# Fitting a minibinder to a basic face of a DUF4443 protein

A lone methionine sits in a loop on the target, an archaeal DUF4443 domain-containing protein, at a site otherwise dominated by arginines and lysines.

Target sequence: MNTESQTTDCLNTHLEPSYFCPFIGSMFQGPMGNLSIDVRRGMVRRFTDAHILYIMYLCSDGKVSRQALADITGIGEGAVRTILKYLRGMGFADAQKRGIYLTPKGKELVDGTGIEIPEEQPSGLLDCKAEFVLLAHGKGYLMDSDIKYRDGAIMMGASVCMPFRMDGGKVTVPYYDAVQLEYPDLSELAERIGMKDGDAGMLCGAASIQVASSAAFGGMLKLLG

The starting binder, 88 residues long: MALYLSGTKFFDEEAGEPRHDFKVVDGDGNTLSDEKILDLYEEMGLSEEEAEKASDNFFDELDEIAQEIHEKYPEEDYVLVPVTPKPN

The two are predicted to dock like this:
Amino acid sequence: MNTESQTTDCLNTHLEPSYFCPFIGSMFQGPMGNLSIDVRRGMVRRFTDAHILYIMYLCSDGKVSRQALADITGIGEGAVRTILKYLRGMGFADAQKRGIYLTPKGKELVDGTGIEIPEEQPSGLLDCKAEFVLLAHGKGYLMDSDIKYRDGAIMMGASVCMPFRMDGGKVTVPYYDAVQLEYPDLSELAERIGMKDGDAGMLCGAASIQVASSAAFGGMLKLLG
Amino acid sequence: MALYLSGTKFFDEEAGEPRHDFKVVDGDGNTLSDEKILDLYEEMGLSEEEAEKASDNFFDELDEIAQEIHEKYPEEDYVLVPVTPKPN
């Protein structure tokens, strides 16, 4: 049942198709689309396409429990359950011994994004309680001067979003021509996390790590979409 | 064990309307996690796969009950409805 039952699912009323990553947009044109909120009337479960991508990433390298997914993303068990039900229904995820994992189809989608959570994460780089950096390998060419990346992260609750890319061995930030002069710590971070020429990065700050990490995915989804 | 669907009314700022927050609780009011619901089904003798399906069906039923309560009693500040996880 990937065809529209009533012309469109809960997705299409809100989001322009051009915001989707070709891979993500293809996946989300069906029943799950861009989910802002769709809980029964009397229940509220809030999650977005960014949370869906985040959960897929978390499940892409082995099995992850439902509790871990809820704890890491901060969206609550009900929202995780809804996402997992749709991912299983679409053939992107499955479960074994309560470990959630991606099928080959789901893993191919995530691998195509080039997304990596670097093992080393920043601390003290932003004036925020929590910070998180996300890479998208080989995706720097998609990054322009648009504020949409910041908007995508702020929608997820970020206080700060700094998109950056590596060009010719130098880190650049949209909106800033003098990033190497004003943000030398960002260049050091890029080296530490293994950022390569052609990569995109998304650095977010927020009140909690759950919000900062989800926001980094929100910004990255705007890049990839 | 005795389980309940517990709902409390709140105002949803983004929707601009009141809604209910529903959760599964035990007789002492403790919220049950999804993992605990799966544990209950496995304790009933269901396999891992059977417990997953039964849990999905259980929560689908709860969503229907929550919708009925909201439609029939939209002005109630608090509702508590007995529910029973069943293996099928």

Every structure here is computed, and every effect on binding reflects a prediction model's assessment of the interface, not a measurement. Each variant is built on and compared with the current lead, meaning the best design so far.

## The acidic rim

The first variant combines E14D, E42D and F59L, and is predicted to diminish binding. In the lead, binder Glu14 and Glu42 form salt bridges with target Arg46 and Arg98 respectively, while binder Phe59 rests against target Arg81. All three side chains shrink, but the model cannot place this variant reliably, and no one mutation can be blamed.

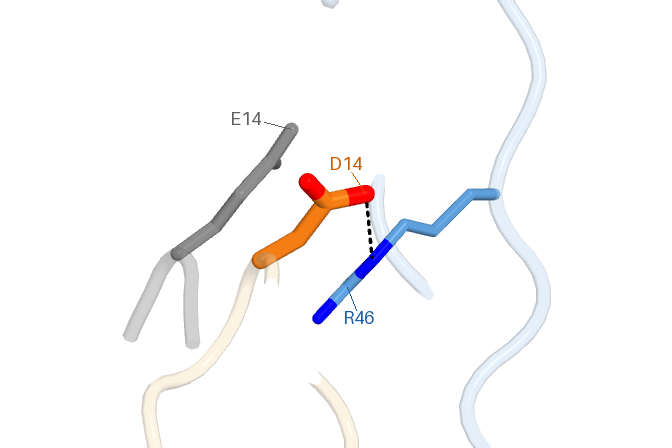
E14D beside target Arg46, with the old side chain in gray, the new one in orange and the target in blue. Dashes in these pictures mark polar contacts in a single prediction; the text goes by what most predictions agree on, which may be fewer bonds.

With E35D, in the binder's first helix, predicted binding is essentially unchanged. Glu35 pairs with target Arg98, whereas Asp35 pairs with target Arg66 and holds Arg98 through its own backbone. Binder Glu71 also gains a salt bridge to target Arg41. This looks like an even trade, and the starting design remains the lead.

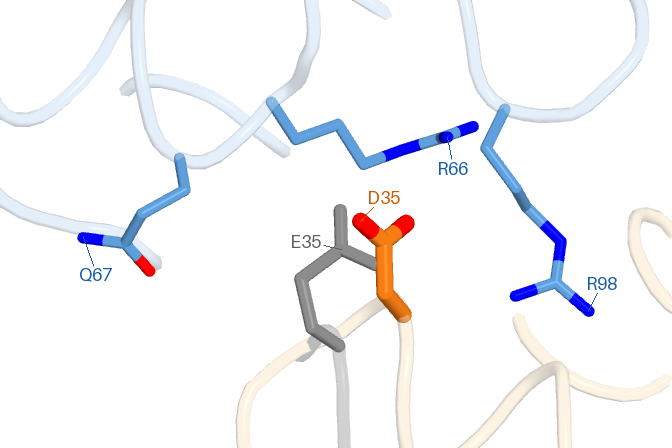
E35D with target Arg66, Gln67 and Arg98.

## The second strand and the helix faces

F22L is predicted to impair binding. Phe22, on the binder's second strand, touches the target's loop methionine, Met43. Aromatic rings pair well with methionine's polarizable sulfur, so leucine may be a poorer partner, although its own position is uncertain.

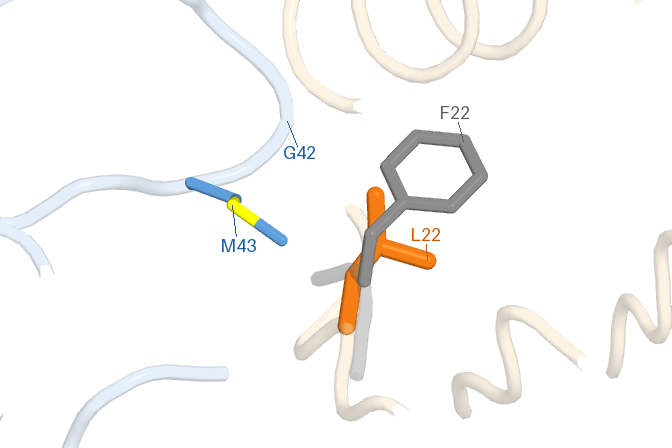
F22L near target Gly42 and Met43.

The F59D variant is expected to be a weaker binder. An acid near target Arg81 sounds attractive, yet no dependable complex emerges. Arginine also offers a flat guanidinium group and an aliphatic stem, and the ring on the binder's second helix probably uses that surface in a way aspartate cannot.

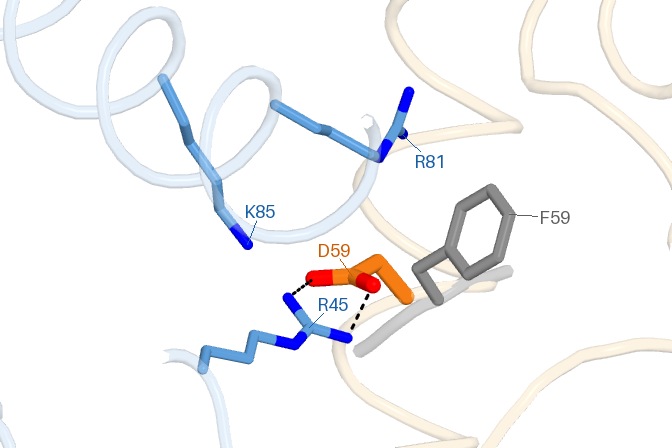
F59D among target Arg45, Arg81 and Lys85.

For H20F, predicted binding is reduced. His20, on the binder's second strand, lies against target Gly42, and their backbones share a hydrogen bond. Phenylalanine could in principle keep that bond, and the variant's placement is unresolved, so the contacts do not explain the loss.

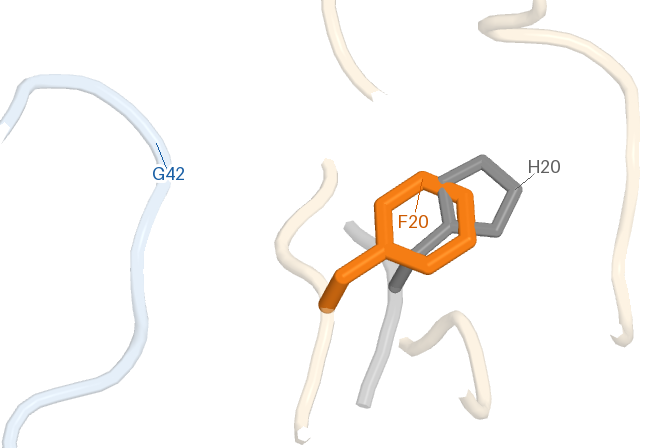
H20F next to target Gly42.

Together, E14D, F22L and F59Q are predicted to diminish binding sharply. The binder loses the rings that meet target Met43 and Arg81, shortens the acid that reaches target Arg46, and no longer docks convincingly. F22L is unfavorable alone, and the other mutations plausibly add to its cost.

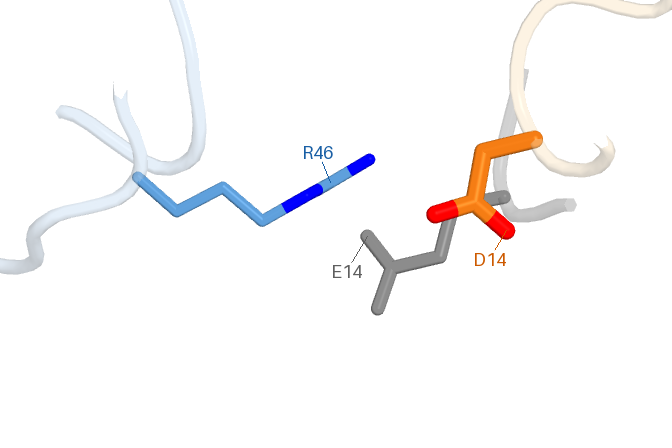
E14D and target Arg46, with the variant overlaid on the earlier design's pose.

A variant carrying F10W, D34Y and F59Y is expected to be a much weaker binder. In the lead, Phe10 on the binder's first strand covers target Val44. Binder Asp34 donates a backbone hydrogen bond to target Glu77 and forms a salt bridge with target Arg81, which Phe59 also touches. Extra bulk or the lost charge could be responsible, but there is no trustworthy structure to decide.

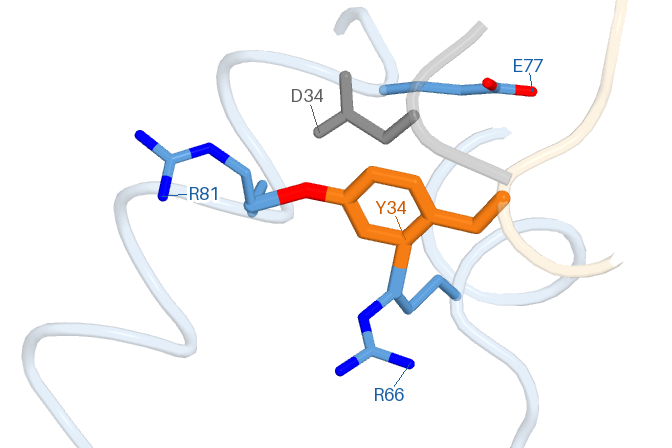
D34Y with target Arg66, Glu77 and Arg81.

L38A alone is predicted to impair binding severely. Leu38 projects from the binder's first helix against target Arg66 and Arg98. The alanine variant has no clear binding mode, which suggests that these long basic side chains need a nonpolar surface to lie on. The starting design is still the lead.

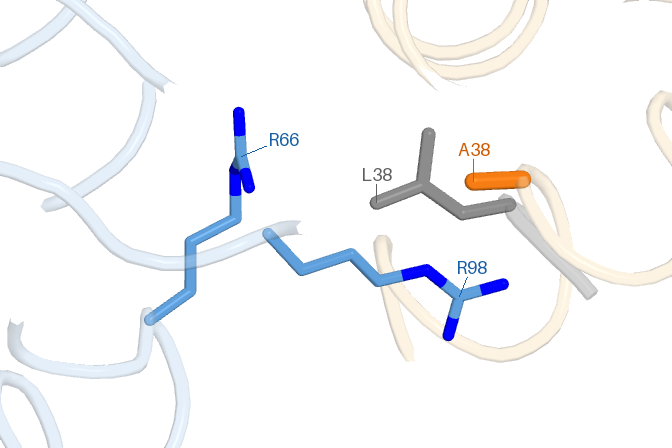
L38A overlaid on the earlier design's pose, beside target Arg66 and Arg98.

## Around the target's Lys97 and Arg98

The combination of E35D, E48D and L80Q is predicted to improve binding. Binder residue 35 trades its salt bridge with target Arg98 for a hydrogen bond from its own backbone. Glu48, in the binder's second helix, hydrogen-bonds to the backbone of target Lys97 and Arg98, whereas Asp48 only grazes Lys97. Residue 80, on the binder's third strand, makes no lasting target contact in either form. These contacts do not explain the gain, and E35D alone is neutral. All three mutations carry forward into the current lead.

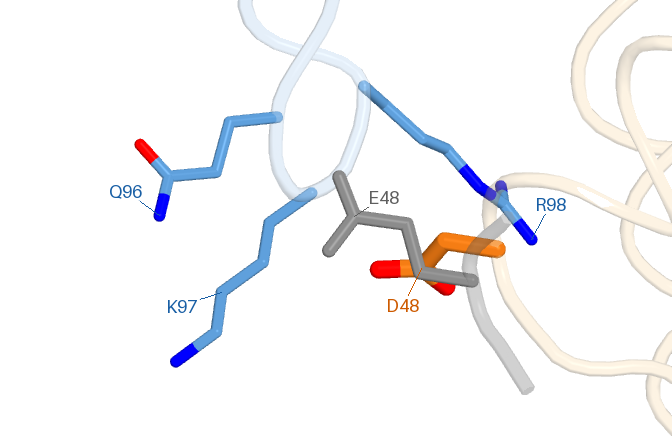
E48D beside target Gln96, Lys97 and Arg98.

Adding D34N, E42D and Q67N is predicted to diminish binding. Binder Asn34 keeps the backbone bond to target Glu77 but gives up the salt bridge to Arg81. The binder's acid at 42 switches from target Arg98 to Lys97, and its residue 67 moves from target Arg41 to the backbone of Gly42. The whole binder shifts, and its Asp35 lets go of Arg98. The new contacts apparently fail to repay the looser hold on Arg81 and Arg98.

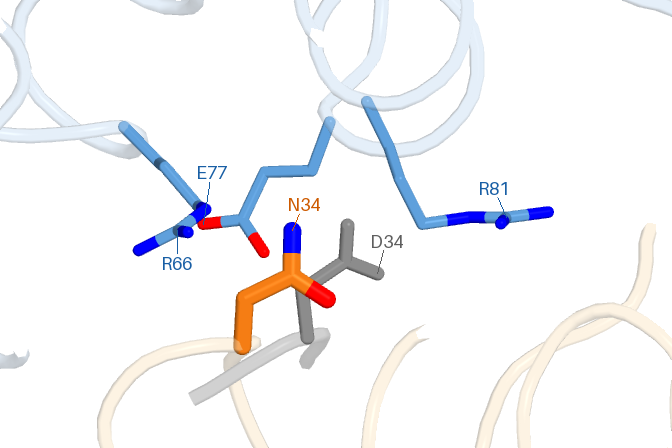
D34N with target Arg66, Glu77 and Arg81.

## Along the methionine loop

With R19A, D63R and A66V, predicted binding is greatly reduced. In the current lead, binder Arg19 hydrogen-bonds to the backbone of target Val39 and Gly42. Binder Asp63 engages the target's Met43 backbone and Arg45 side chain, while binder Ala66 fits against Gly42 and Met43. The variant cannot be positioned with confidence, but lost hydrogen bonds, repulsion from Arg45 and crowding by valine are all plausible causes.

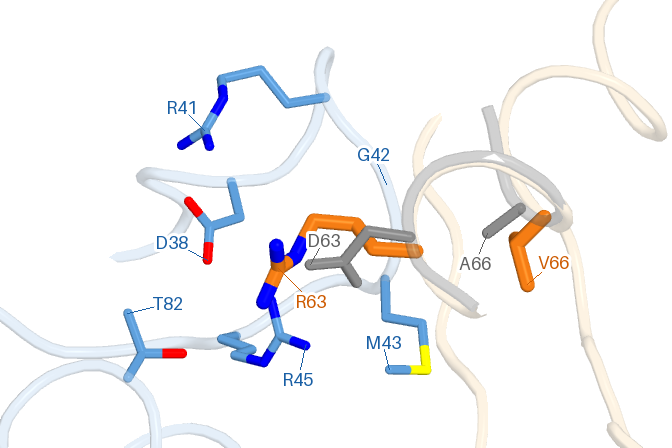
D63R and A66V overlaid on the earlier design's pose, near target Arg41, Gly42, Met43 and Arg45.

E14D, L38F and D63V together are predicted to impair binding heavily. Binder residue 14 has no stable partner before or after, and Phe38 still meets target Arg98. Val63, however, merely brushes target Val44, without aspartate's bonds to Met43 and Arg45. The binder shifts, gaining polar contacts with target Arg81 but losing others with Glu77, Arg88 and Arg98. Removing Asp63 is a likely contributor, though it is never tested alone.

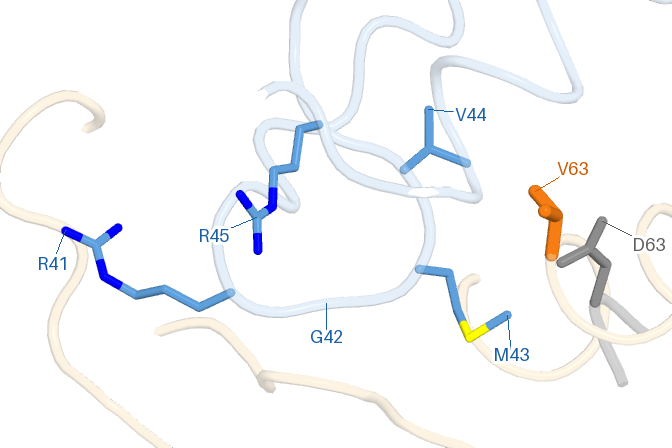
D63V along the target loop from Arg41 to Arg45.

## The second helix and its surroundings

Combining E14S, F59W and D60W is expected to give a far weaker binder. The binder's loop residue 14 has no persistent contact to lose, but its Phe59 leans on target Arg81 and its Asp60 pairs with target Lys85. Adjacent tryptophans remove that charge and may overcrowd the helix face, although the resulting geometry is unclear.

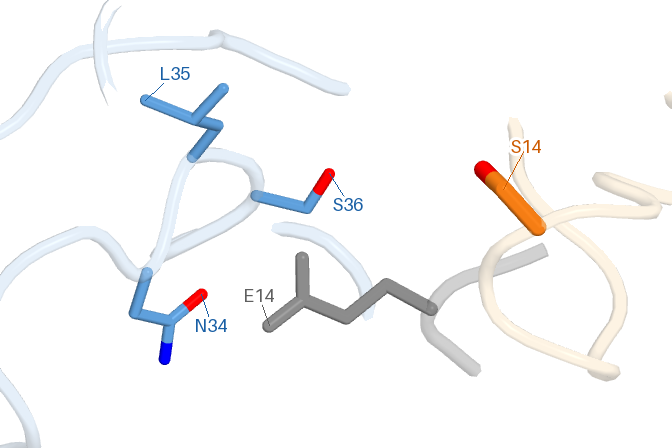
E14S overlaid on the earlier design's pose, near target Asn34, Leu35 and Ser36.

S55F is predicted to boost binding. Ser55, on the binder's second helix, makes no consistent target contact, while Phe55 lies against target Arg81 and the binder settles into a shifted position. The new ring sits one turn from Phe59 and probably gives the arginine more aromatic surface. This single mutation joins the current lead.

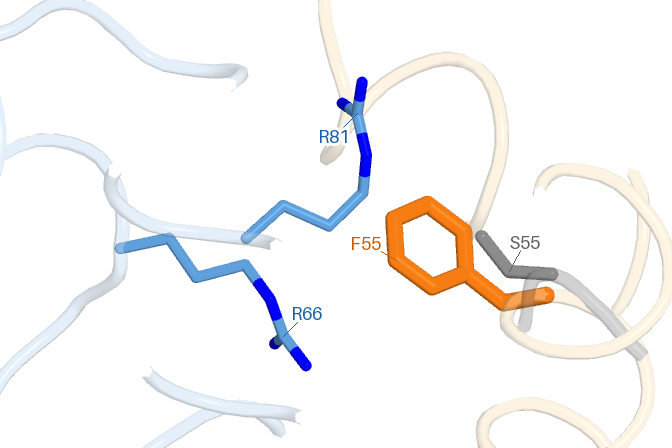
S55F with target Arg66 and Arg81.

Predicted binding is strongly reduced by E14D, D34G and L62R. In the current lead, binder Glu14 again pairs with target Arg46, Asp34 holds target Glu77 and Arg81, and Leu62 lightly contacts target Met43. Glycine removes a charge and may loosen the first helix, while arginine brings positive charge toward a basic surface. Without a reliable complex, both explanations are tentative.

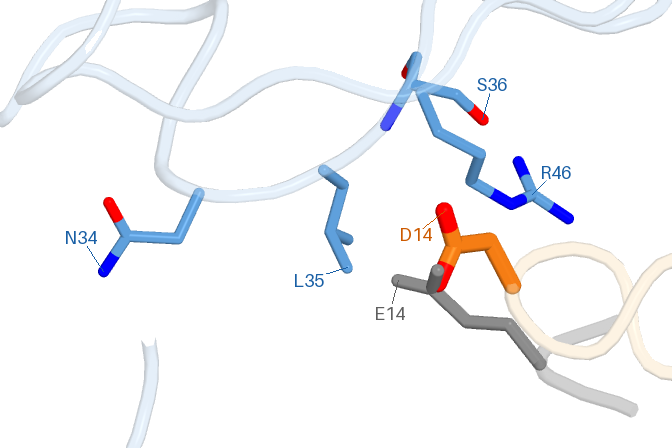
E14D overlaid on the earlier design's pose, with target Asn34, Leu35, Ser36 and Arg46.

The variant with K9R, A15S and E52Q is expected to be a stronger binder. Binder positions 9, in the first strand, and 15, in a loop, have no regular target partner before or after. Binder Glu52 forms salt bridges with target Arg66 and Arg88, whereas Gln52 hydrogen-bonds to Arg66 and rests along Arg88. Elsewhere, binder Arg19 and Asp63 gain hydrogen bonds to the backbone of target Gly42 and Met43, and binder Asp56 meets target Lys85. Better overall seating may explain the result, but no mutation is isolated. All three are kept.

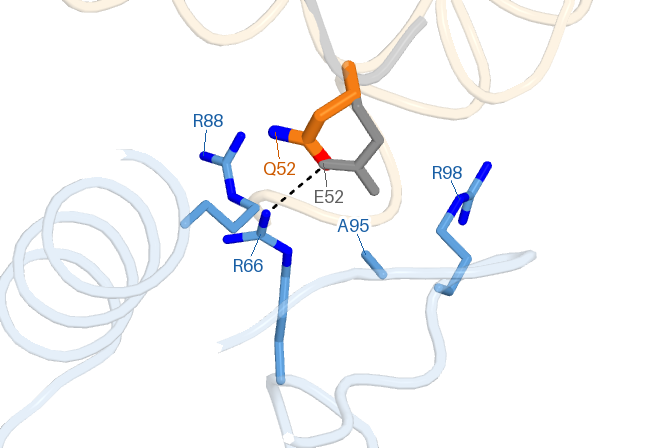
E52Q among target Arg66, Arg88, Ala95 and Arg98.

## The whole interface

The best design carries K9R, A15S, E35D, E48D, E52Q, S55F and L80Q. Its interface is modelled with confidence, and predicted binding is greatly improved over the start.

Final sequence: MALYLSGTRFFDEESGEPRHDFKVVDGDGNTLSDDKILDLYEEMGLSDEEAQKAFDNFFDELDEIAQEIHEKYPEEDYVQVPVTPKPN

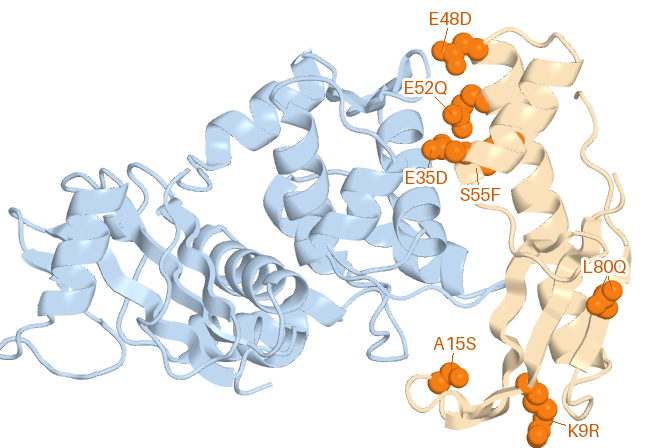
The final complex, with the target in pale blue, the binder in pale orange and side chains that differ from the start as orange spheres.

The predictions favor a binder that gives this target's arginines nonpolar surface as well as opposite charge. The clearest evidence comes from single mutations in the binder: leucine at 38 against target Arg98, phenylalanines at 55 and 59 against target Arg81, and phenylalanine at 22 against target Met43. Histidine is also preferred to phenylalanine at 20.

Around that core, combined mutations lend less direct support to binder acids at 34, 42, 60 and 63, facing target Arg81, Arg98, Lys85 and Arg45 respectively. The same goes for binder Arg19 and a small residue at 66 along the methionine loop. Not every salt bridge appears necessary, since neutral glutamine serves at 52.

The predictions argue against trimming the nonpolar contacts or swapping a ring for an acid just because an arginine is near. More tentatively, they also disfavor larger rings at binder position 59, added bulk at 60, and positive charge at 62 or 63.